# A nanobody against a Crenobacter peptidase C39 protein

The target is a peptidase C39 domain-containing protein from Crenobacter, possibly just one domain of it. The site the nanobody starts on is a patch of helix, strand and loop where hydrophobic and charged side chains lie close together. All structures and binding outcomes here are computed, and none is measured.

Target sequence: MTGLNSSYNVTMTTFKERAFKNTIRQKYDFSCGAAALATLLTHHYEYPIKEETIFEAMFREGDQEKIKKYGFSMADMRKFLEGRGIPANGYDIGLDKLAEIGVPAIVLISTNGYNHFVVITGISKDKVLVSDSAIGVKSYDRTQFENMWGKVVFLITARADLGEKYFNRDDYWKIVEKAPLDTATTNAALSNWRILMRGPNDF

Starting nanobody: QLQLVESGGGLVQAGGSMRLSCAASRNIRFFRMGWHRQAPGKQRELVAKISRSGGDYADSVKGRFTISRDNTKNTVYLQMNSLKVEDTAVYYCAALDLLDDRDYWGQGTQVTVSS

This is the structural model for those sequences.
Amino acid sequence: MTGLNSSYNVTMTTFKERAFKNTIRQKYDFSCGAAALATLLTHHYEYPIKEETIFEAMFREGDQEKIKKYGFSMADMRKFLEGRGIPANGYDIGLDKLAEIGVPAIVLISTNGYNHFVVITGISKDKVLVSDSAIGVKSYDRTQFENMWGKVVFLITARADLGEKYFNRDDYWKIVEKAPLDTATTNAALSNWRILMRGPNDF
Amino acid sequence: QLQLVESGGGLVQAGGSMRLSCAASRNIRFFRMGWHRQAPGKQRELVAKISRSGGDYADSVKGRFTISRDNTKNTVYLQMNSLKVEDTAVYYCAALDLLDDRDYWGQGTQVTVSS
């Protein structure tokens, strides 16, 4: 830790650490569905669980040929959760209704040929706050988000007290106020392009 | 399914107060709750609704009526102050399921405001 150059390096490392503070970083090319679900359970429902545990269970319990071709679906997530006594489903509701409900939800978004699951962790009048397993916490303008989102939210319907507790928090919004814009697409993001083939009707 | 049962209605003098209650048969956390009323010969109209973001009121009752909810008791309340003869109606509790847009209604409770 020396001089101004050392300060800049520490700041960048601290920023990366903050960006993933409440977001599980995905470890596999097509595991963003497992990582998003791990983030939702661990950080928003006080149910600690590793991405690998979810990945292995969903792969074993699902249609392995479909998963190899298209990645995990919201149906795979629901089956995993129902098998563990956790009621959850996909719903065709808008951002205003999701904000009124006030719990985090998993959605599928598409940006620049990249499709992947993220967790909505907050909604304001003009912004949507997202935990992305590939890049960490990011905000989107509402209009921009509407253009890249398939209009289906996946949410847990039990323990809404926990979902509410970990939604729209001031400390979540502070992370994105201090963060630079996301400047890179990961290899995992590119490998998830096939998820579009499964769509919201896979429920 | 959701069942809604209203109580607290009756006869009250103009200028008086009354509190209506709506008991729900299960958790109302994912519902937008509200009160509607129907006066004789008129169409049913929204009086108040409440969601996570707060209460909304018809112009005719703003400042006089207050909607509130207790999620631990699965109950919604309508506090009615400064009652007018024009407030005489059957008052209905209503619920909108925010997940699937399904409506649920109670059987209604009569409120009569005498001059």
């Amino acid at each position: 830790m020396t001089g101004l150059n050392s300060s800049y390096n520490v700041t960048m490392t601290t920023f990366k650490e903050r960006a993933f503070k409440n977001t599980i970083r995905q470890k596999y090319d097509f595991s963003c569905g497992a990582a998003a679900l791990a983030t939702l359970l661990t950080h928003h429902y006080e149910y600690p669980i590793k991405e690998e545990t979810i990945f292995e269970a969903m792969f074993r319990e699902g249609d392995q040929e479909k998963i190899k071709k298209y990645g995990f679906s919201m149906a795979d997530m629901r089956k995993f959760l129902e098998g563990r006594g956790i009621p959850a489903n996909g719903y065709d509701i808008g951002l205003d209704k999701l904000a009124e409900i006030g719990v985090p939800a998993i959605v599928l978004i598409s940006t620049n040929g990249y499709n992947h699951f993220v967790v909505i962790t907050g909604i304001s009048k003009d912004k949507v706050l997202v935990s992305d397993s590939a890049i960490g916490v990011k905000s989107y303008d509402r209009t921009q988000f509407e253009n890249m989102w398939g209009k289906v939210v996946f949410l847990i319907t039990a323990r809404a007290d926990l979902g509410e507790k970990y939604f729209n928090r001031d400390d979540y919004w502070k992370i994105v106020e201090k963060a630079p814009l996301d400047t890179a697409t990961t290899n995992a993001a590119l490998s998830n392009w096939r998820i579009l083939m499964r769509g919201p009707n896979d429920f | 399914q959701l069942q809604l049962v209203e109580s607290g209605g009756g006869l009250v003098q103009a200028g008086g107060s009354m509190r209506l209650s709506c008991a729900a048969s299960r958790n109302i956390r994912f519902f937008r709750m509200g009160w509607h009323r129907q006066a004789p010969g008129k169409q049913r109209e929204l009086v108040a609704k409440i969601s996570r973001s707060g209460g909304d009121y018809a112009d005719s009752v703003k400042g006089r009526f207050t909607i509130s909810r207790d999620n631990t008791k699965n109950t919604v309340y309508l506090q009615m102050n400064s009652l007018k003869v024009e407030d005489t109606a059957v008052y209905y509790c209503a619920a909108l399921d925010l997940l699937d847009d399904r409506d649920y209604w109670g059987q209604g409770t009569q409120v009569t405001v005498s001059s």

Numbering runs sequentially along each chain, with no antibody scheme. In the binder's CDR1, Arg29 forms a salt bridge with target Glu164, Arg32 forms one with target Glu100, and Phe30 rests against target Ile101, Val103, Thr157 and Ala160. Ser51 and Arg52 of CDR2 both lean on target Glu100. From CDR3, Leu98 meets target Glu100 and Ile101, Leu99 meets target Tyr91, and Asp101 pairs with target Lys97. Each variant is made from the running best, initially this design, and compared with it.

## The loops around target Glu100 and Tyr91

Following Arg52→His in CDR2, the complex shows impaired predicted binding. The arginine lies along target Glu100, Gly102 and Glu164, whereas the histidine finds no lasting contact and the binder shifts. A shorter, stiffer side chain with little charge probably fits this acidic edge poorly. The starting design remains the running best.

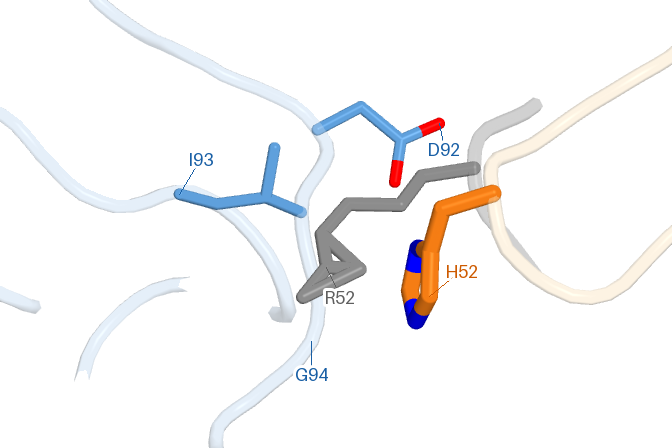
Arg52→His, with the old binder laid onto the new pose, showing the old side chain in gray, the new one in orange and target Asp92, Ile93 and Gly94 in blue. Dashes in these pictures mark polar contacts in a single prediction; the discussion ignores those that don't recur across predictions.

With Arg32→Leu, Leu99→Tyr and Asp101→Leu, the nanobody is predicted to bind far more loosely, and no reliable pose emerges. The new leucines cannot replace the salt bridges to target Glu100 and Lys97, and the tyrosine adds bulk where Leu99 meets target Tyr91. Any of these could be responsible, and none is kept.

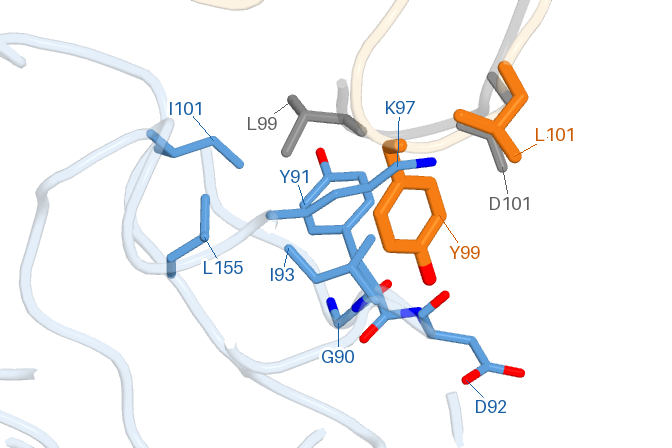
Leu99→Tyr and Asp101→Leu, laid onto the earlier pose beside target Tyr91, Lys97, Ile101 and Leu155.

What happens to predicted binding with Arg29→Phe, Ser51→Tyr and Arg52→Tyr is that it drops steeply. Aromatic rings replace both arginines near target Glu164 and the small serine against target Glu100, and the binder can no longer be placed with confidence. Lost charge and crowding are both plausible causes. The set is discarded.

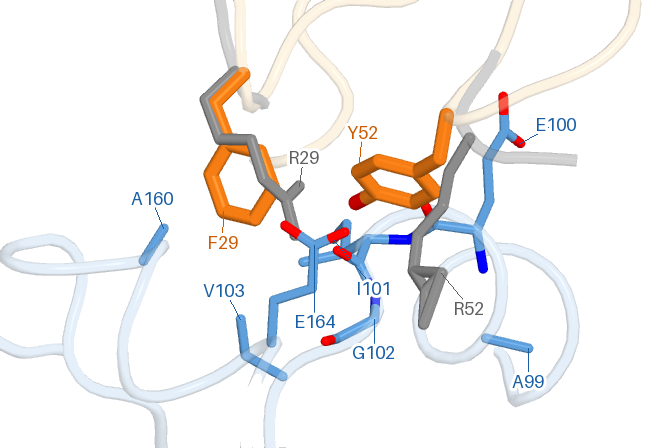
Arg52→Tyr and Arg29→Phe, laid onto the earlier pose beside target Glu100, Ile101, Ala160 and Glu164.

Modelled binding strength for the Arg32→Val variant is far lower than for the running best. This single CDR1 mutation removes the salt bridge to target Glu100 and leaves no convincing pose. Valine has neither the reach nor the charge to engage that carboxylate, which suggests that the pair anchors the interface. Arg32 stays.

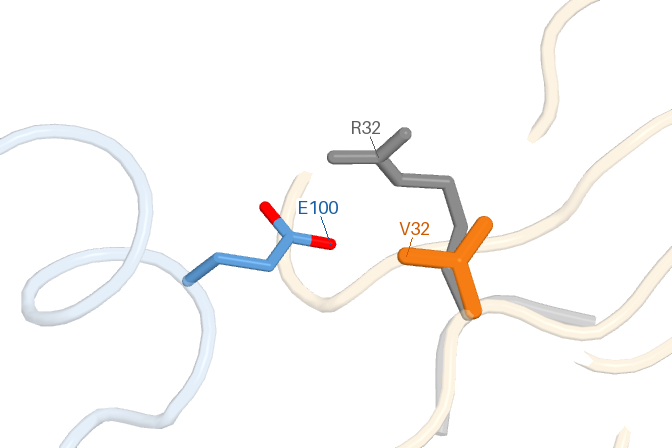
Arg32→Val, shown with target Glu100.

Consider Leu99→Ile in CDR3, which greatly worsens predicted binding. Leucine sits against target Tyr91, but its isomer yields no dependable pose. Size and hydrophobicity hardly change, so shape is the likely issue: isoleucine branches closer to the backbone, which may disturb the loop or its fit against the ring. Leu99 is retained.

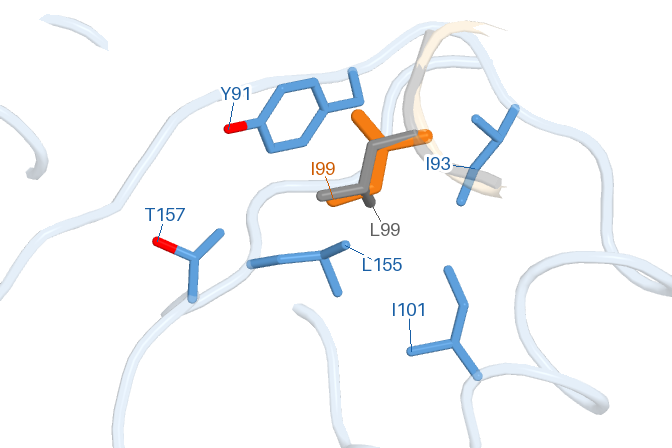
Leu99→Ile among target Tyr91, Ile93, Ile101, Leu155 and Thr157.

## The surface around target Ile101

Together, Arg29→Gly, Phe30→Ser and Leu98→Ile are expected to leave binding about as it is. The pose, however, is different. The original residues all touch target Ile101, and none of their replacements does. Binder Gly29 grazes target Leu108, Asn115 and Gly150, while Ser30 meets target Val152. Binder Ile98 makes main-chain hydrogen bonds with target Met74 and Ala75 and nestles against Met74, Leu108 and Phe117. These contacts may offset the lost ones, so the tie says little about what the original pose tolerates. The running best is unchanged.

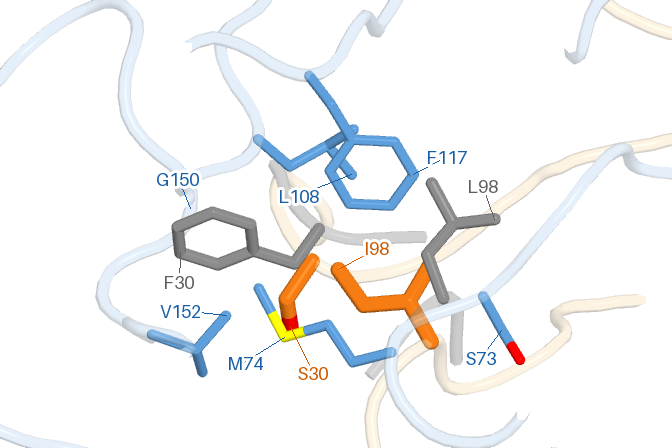
Leu98→Ile and Phe30→Ser, with the old binder laid onto the new pose, near target Met74, Leu108, Phe117 and Val152.

Following Arg29→Leu, the complex shows essentially unchanged predicted binding. Leucine gives up the salt bridge to target Glu164 and a hydrogen bond to the backbone of target Ile101, yet still lies against Ala160 and Glu164. Nonpolar contact can apparently stand in for the polar interactions here. With no gain, the mutation is not kept.

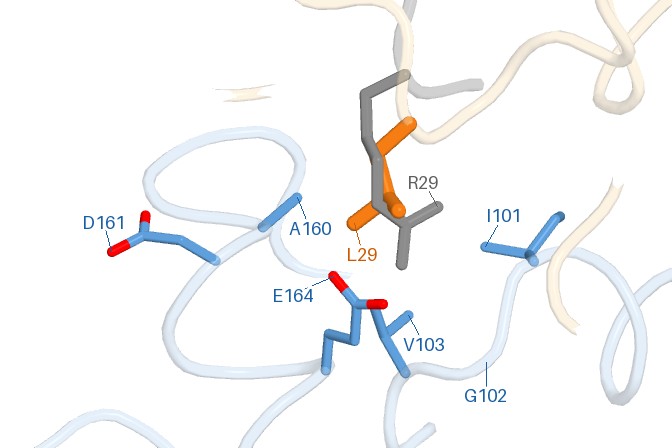
Arg29→Leu beside target Ile101, Ala160 and Glu164.

With Phe30→His, the nanobody is predicted to bind much like the running best. Again it adopts a different pose, with the histidine against target Leu108, Gly150 and Val152, away from the phenylalanine's patch around Ile101 and Val103. A more polar ring may suit that largely nonpolar patch less well. Phe30 stays.

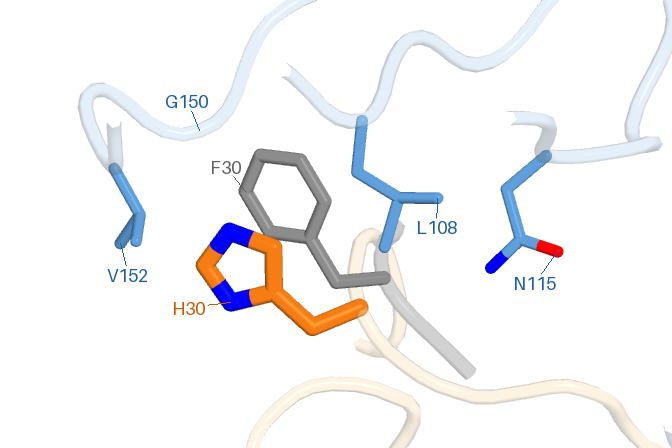
Phe30→His, with the old binder laid onto the new pose, near target Leu108, Asn115, Gly150 and Val152.

What happens to computed binding with Leu98→Phe is that it goes down. The leucine fits against target Glu100 and Ile101. The phenylalanine ends up, in a different pose, against target Leu108, Asn115 and Phe117, with a main-chain hydrogen bond to Met74. The ring may be too large for the original seat, with the alternative failing to compensate, and Leu98 is retained.

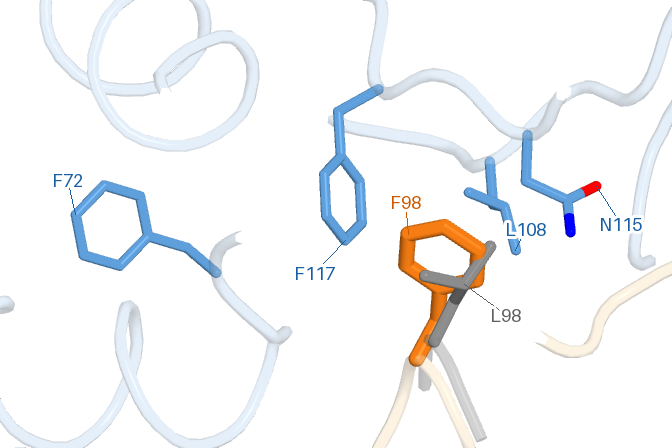
Leu98→Phe, with the old binder laid onto the new pose, near target Phe72, Leu108, Asn115 and Phe117.

## CDR2 and the edge at target Glu164

Predicted binding strength for the Arg52→Gly variant seems level with the running best. The arginine's side-chain contacts disappear, but glycine makes a main-chain hydrogen bond with target Glu100. Since histidine fares worse here, lost charge alone is unlikely to explain that earlier result. A flexible chain and a close backbone approach may both work where a rigid ring does not. Arg52 stays.

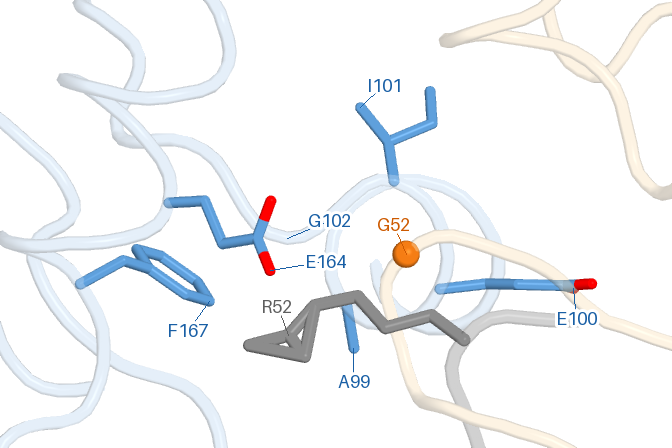
Arg52→Gly beside target Glu100, Gly102 and Glu164.

Consider Arg29→Tyr, which improves predicted binding and becomes the running best. Tyrosine loses the salt bridge to target Glu164 and the hydrogen bond to the Ile101 backbone, settling against target Ala160 and Asp161. Binder Arg52 also gains contact with target Ile101. Leucine only ties at this position, so the broader ring may cover the surface better.

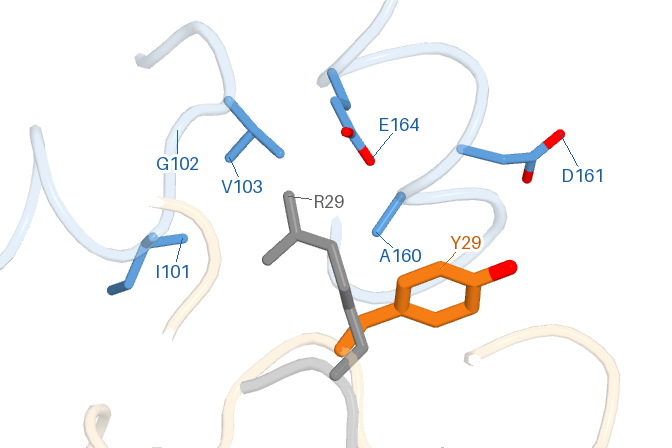
Arg29→Tyr beside target Ile101, Ala160, Asp161 and Glu164.

Gly54→Ile in CDR2 is expected to improve binding, and it is carried forward with Tyr29. Neither glycine nor isoleucine holds a persistent contact here, so direct contacts do not explain the gain, although isoleucine might stiffen the loop. The pose shifts and binder Arg52 leaves target Ile101. In this new running best, Arg52 forms a salt bridge with target Glu164, to which binder Tyr29 also hydrogen-bonds.

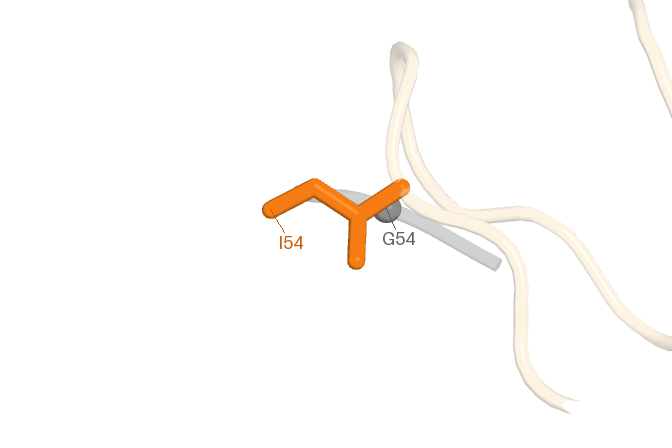
Gly54→Ile, with no target residue close enough to be drawn.

Following Tyr29→Lys, the complex shows weaker modelled binding. Lysine keeps contact with target Ala160 and Glu164 but trades the hydrogen bond to Glu164 for one to the Ile101 backbone. The binder shifts, and its Arg52 no longer lies against Glu164. Lysine forms no salt bridge, so a positive charge near this glutamate is apparently not enough to match the ring. Tyr29 stays.

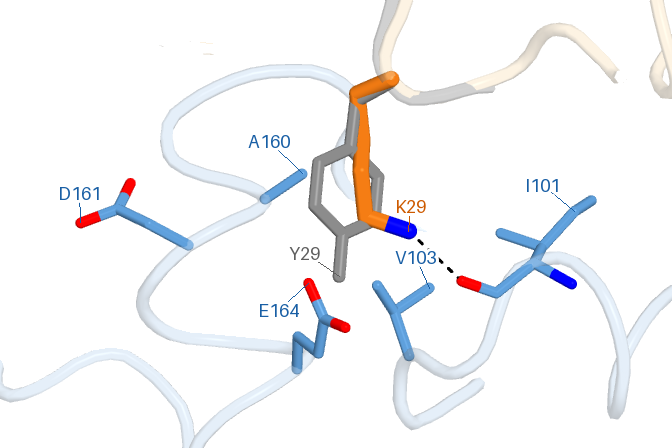
Tyr29→Lys beside target Ile101, Ala160 and Glu164.

## CDR1 and its neighbouring loops

With Phe30→Gln, Arg52→Asn and Leu99→Phe, the nanobody is predicted to bind far more loosely, and its placement becomes uncertain. The mutations put a polar amide where the ring meets target Ile101, Thr157 and Ala160, remove the salt bridge to target Glu164, and enlarge the residue facing target Tyr91. The isoleucine result makes binder position 99 a suspect, but the effects cannot be separated. None is kept.

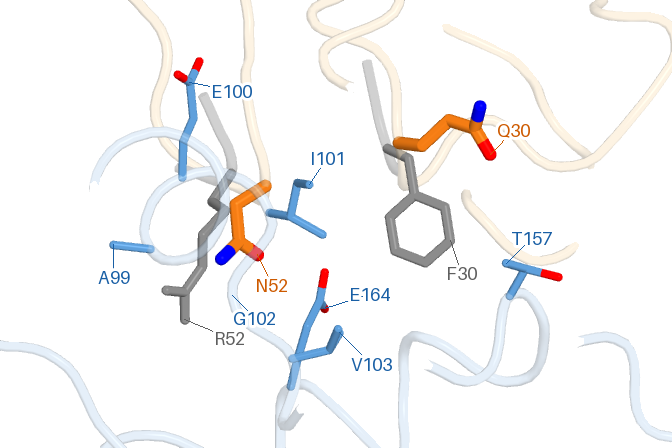
Arg52→Asn and Phe30→Gln near target Glu100, Ile101, Thr157 and Glu164.

What happens to predicted binding with Phe30→Glu is that it falls sharply. Glutamate keeps none of the ring's contacts with target Ile101, Thr157 and Ala160. As the pose shifts, binder Tyr29 loses target Glu164 and binder Arg52 loses target Gly102. A carboxylate is probably costly to bury on a nonpolar patch flanked by acidic residues, and unlike the histidine it finds no alternative seat. Phe30 is retained.

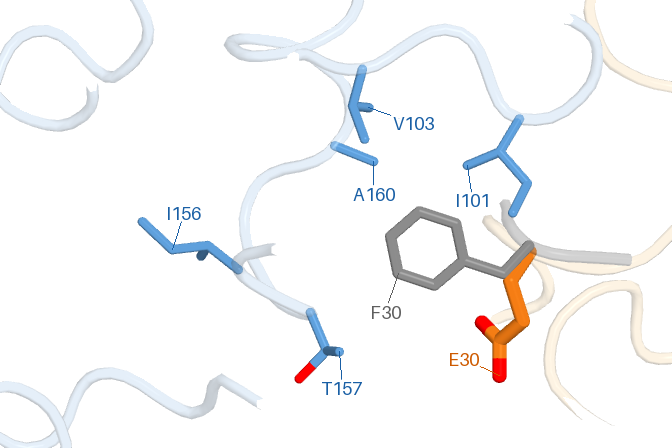
Phe30→Glu beside target Ile101, Val103, Thr157 and Ala160.

Computed binding strength for the variant with Tyr29→Phe, Arg32→Gly and Arg52→Leu is far lower than for the running best, and no trustworthy pose remains. The hydroxyl and the charge that engage target Glu164 are gone, as is the salt bridge to target Glu100. Given the valine result, losing Arg32 could be enough, although this variant does not isolate it. The set is discarded.

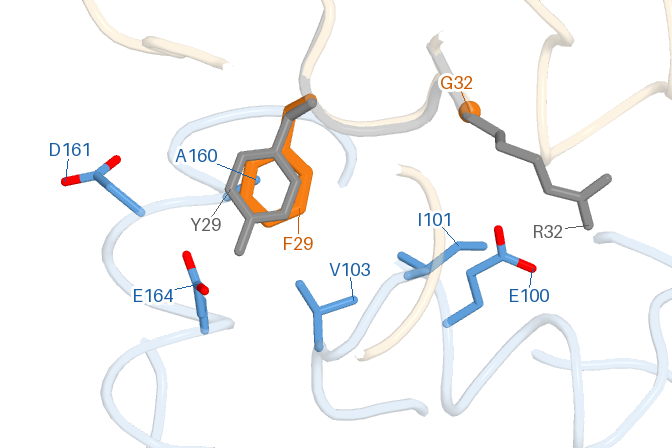
Tyr29→Phe and Arg32→Gly, laid onto the earlier pose beside target Glu100, Ala160 and Glu164.

Consider Tyr29→Arg with Asp56→Ala in CDR2 and Asp100→Arg in CDR3, which together improve predicted binding and are all kept. In place of the tyrosine's hydrogen bond, Arg29 recovers its salt bridge to target Glu164 and its bond to the Ile101 backbone. Neither aspartate has a stable contact, and their replacements make only glancing ones, Ala56 with target Leu196 and Arg100 with target Tyr91. Elsewhere, framework His36 gains contact with target Phe203, and binder Arg52 exchanges its packing against target Gly102 and Glu164 for hydrogen bonds to the backbone of target Ala99 and Glu100.

Removing acidic side chains and adding basic ones may suit a site bearing these glutamates. No single mutation can take the credit, particularly as tyrosine outperforms arginine at position 29 when that is the only difference.

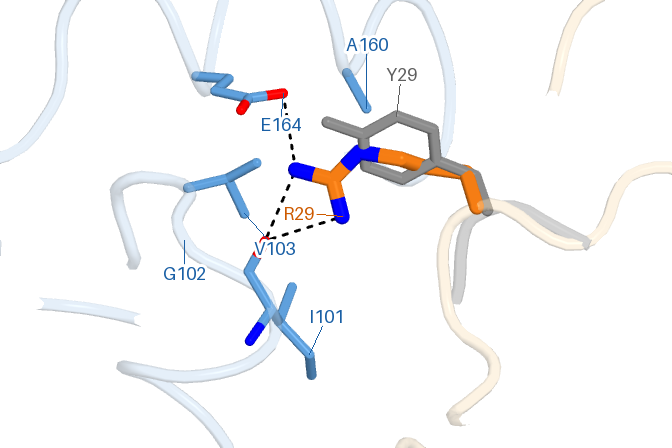
Tyr29→Arg, with the old binder laid onto the new pose, near target Ile101, Ala160 and Glu164.

## The whole interface

This last variant is the best overall, with a confidently modelled interface and far better predicted binding than the start. It differs from the starting design by Gly54→Ile, Asp56→Ala and Asp100→Arg, position 29 having returned to arginine.

Final nanobody: QLQLVESGGGLVQAGGSMRLSCAASRNIRFFRMGWHRQAPGKQRELVAKISRSIGAYADSVKGRFTISRDNTKNTVYLQMNSLKVEDTAVYYCAALDLLRDRDYWGQGTQVTVSS

Beyond the original patch, the model engages the target's C-terminal stretch. Binder Arg32, His36, Ala94 and Leu96 gather around target Phe203, although Arg32 also sits near the like charge of target Arg198. Framework Leu46 meets target Pro200, binder Lys49 hydrogen-bonds to the backbone of target Gly199 and Asp202, and binder Ile54 now touches target Asn192. No variant tests these contacts individually.

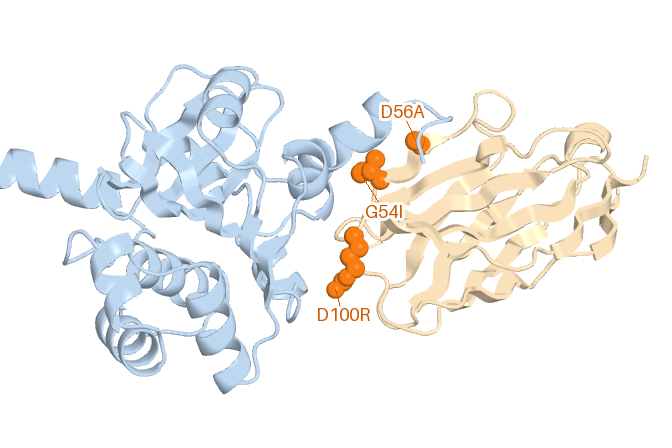
The whole final complex, with the target in pale blue, the binder in pale orange and the side chains that differ from the start as orange spheres.

The predictions favor a binder with closely fitted hydrophobic side chains bordered by complementary charges. The clearest preferences are a long, basic arginine at position 32 for target Glu100 and a leucine at 99 for target Tyr91. Phenylalanine at 30 and leucine at 98 appear to hold the binder over target Ile101, since single mutations at either move it. Binder Asp101 complements target Lys97, though it is never changed alone.

There is more freedom at the edge. Position 29 accepts arginine or leucine and does better with tyrosine in a direct comparison, while position 52 accepts arginine or glycine. The predictions also favor isoleucine over glycine at 54 and, as a combined change, less acidic loops. They argue against a short nonpolar residue at 32, isoleucine at 99, a negative charge at 30, phenylalanine at 98, histidine at 52, lysine in place of tyrosine at 29, and stripping several charged contacts at once.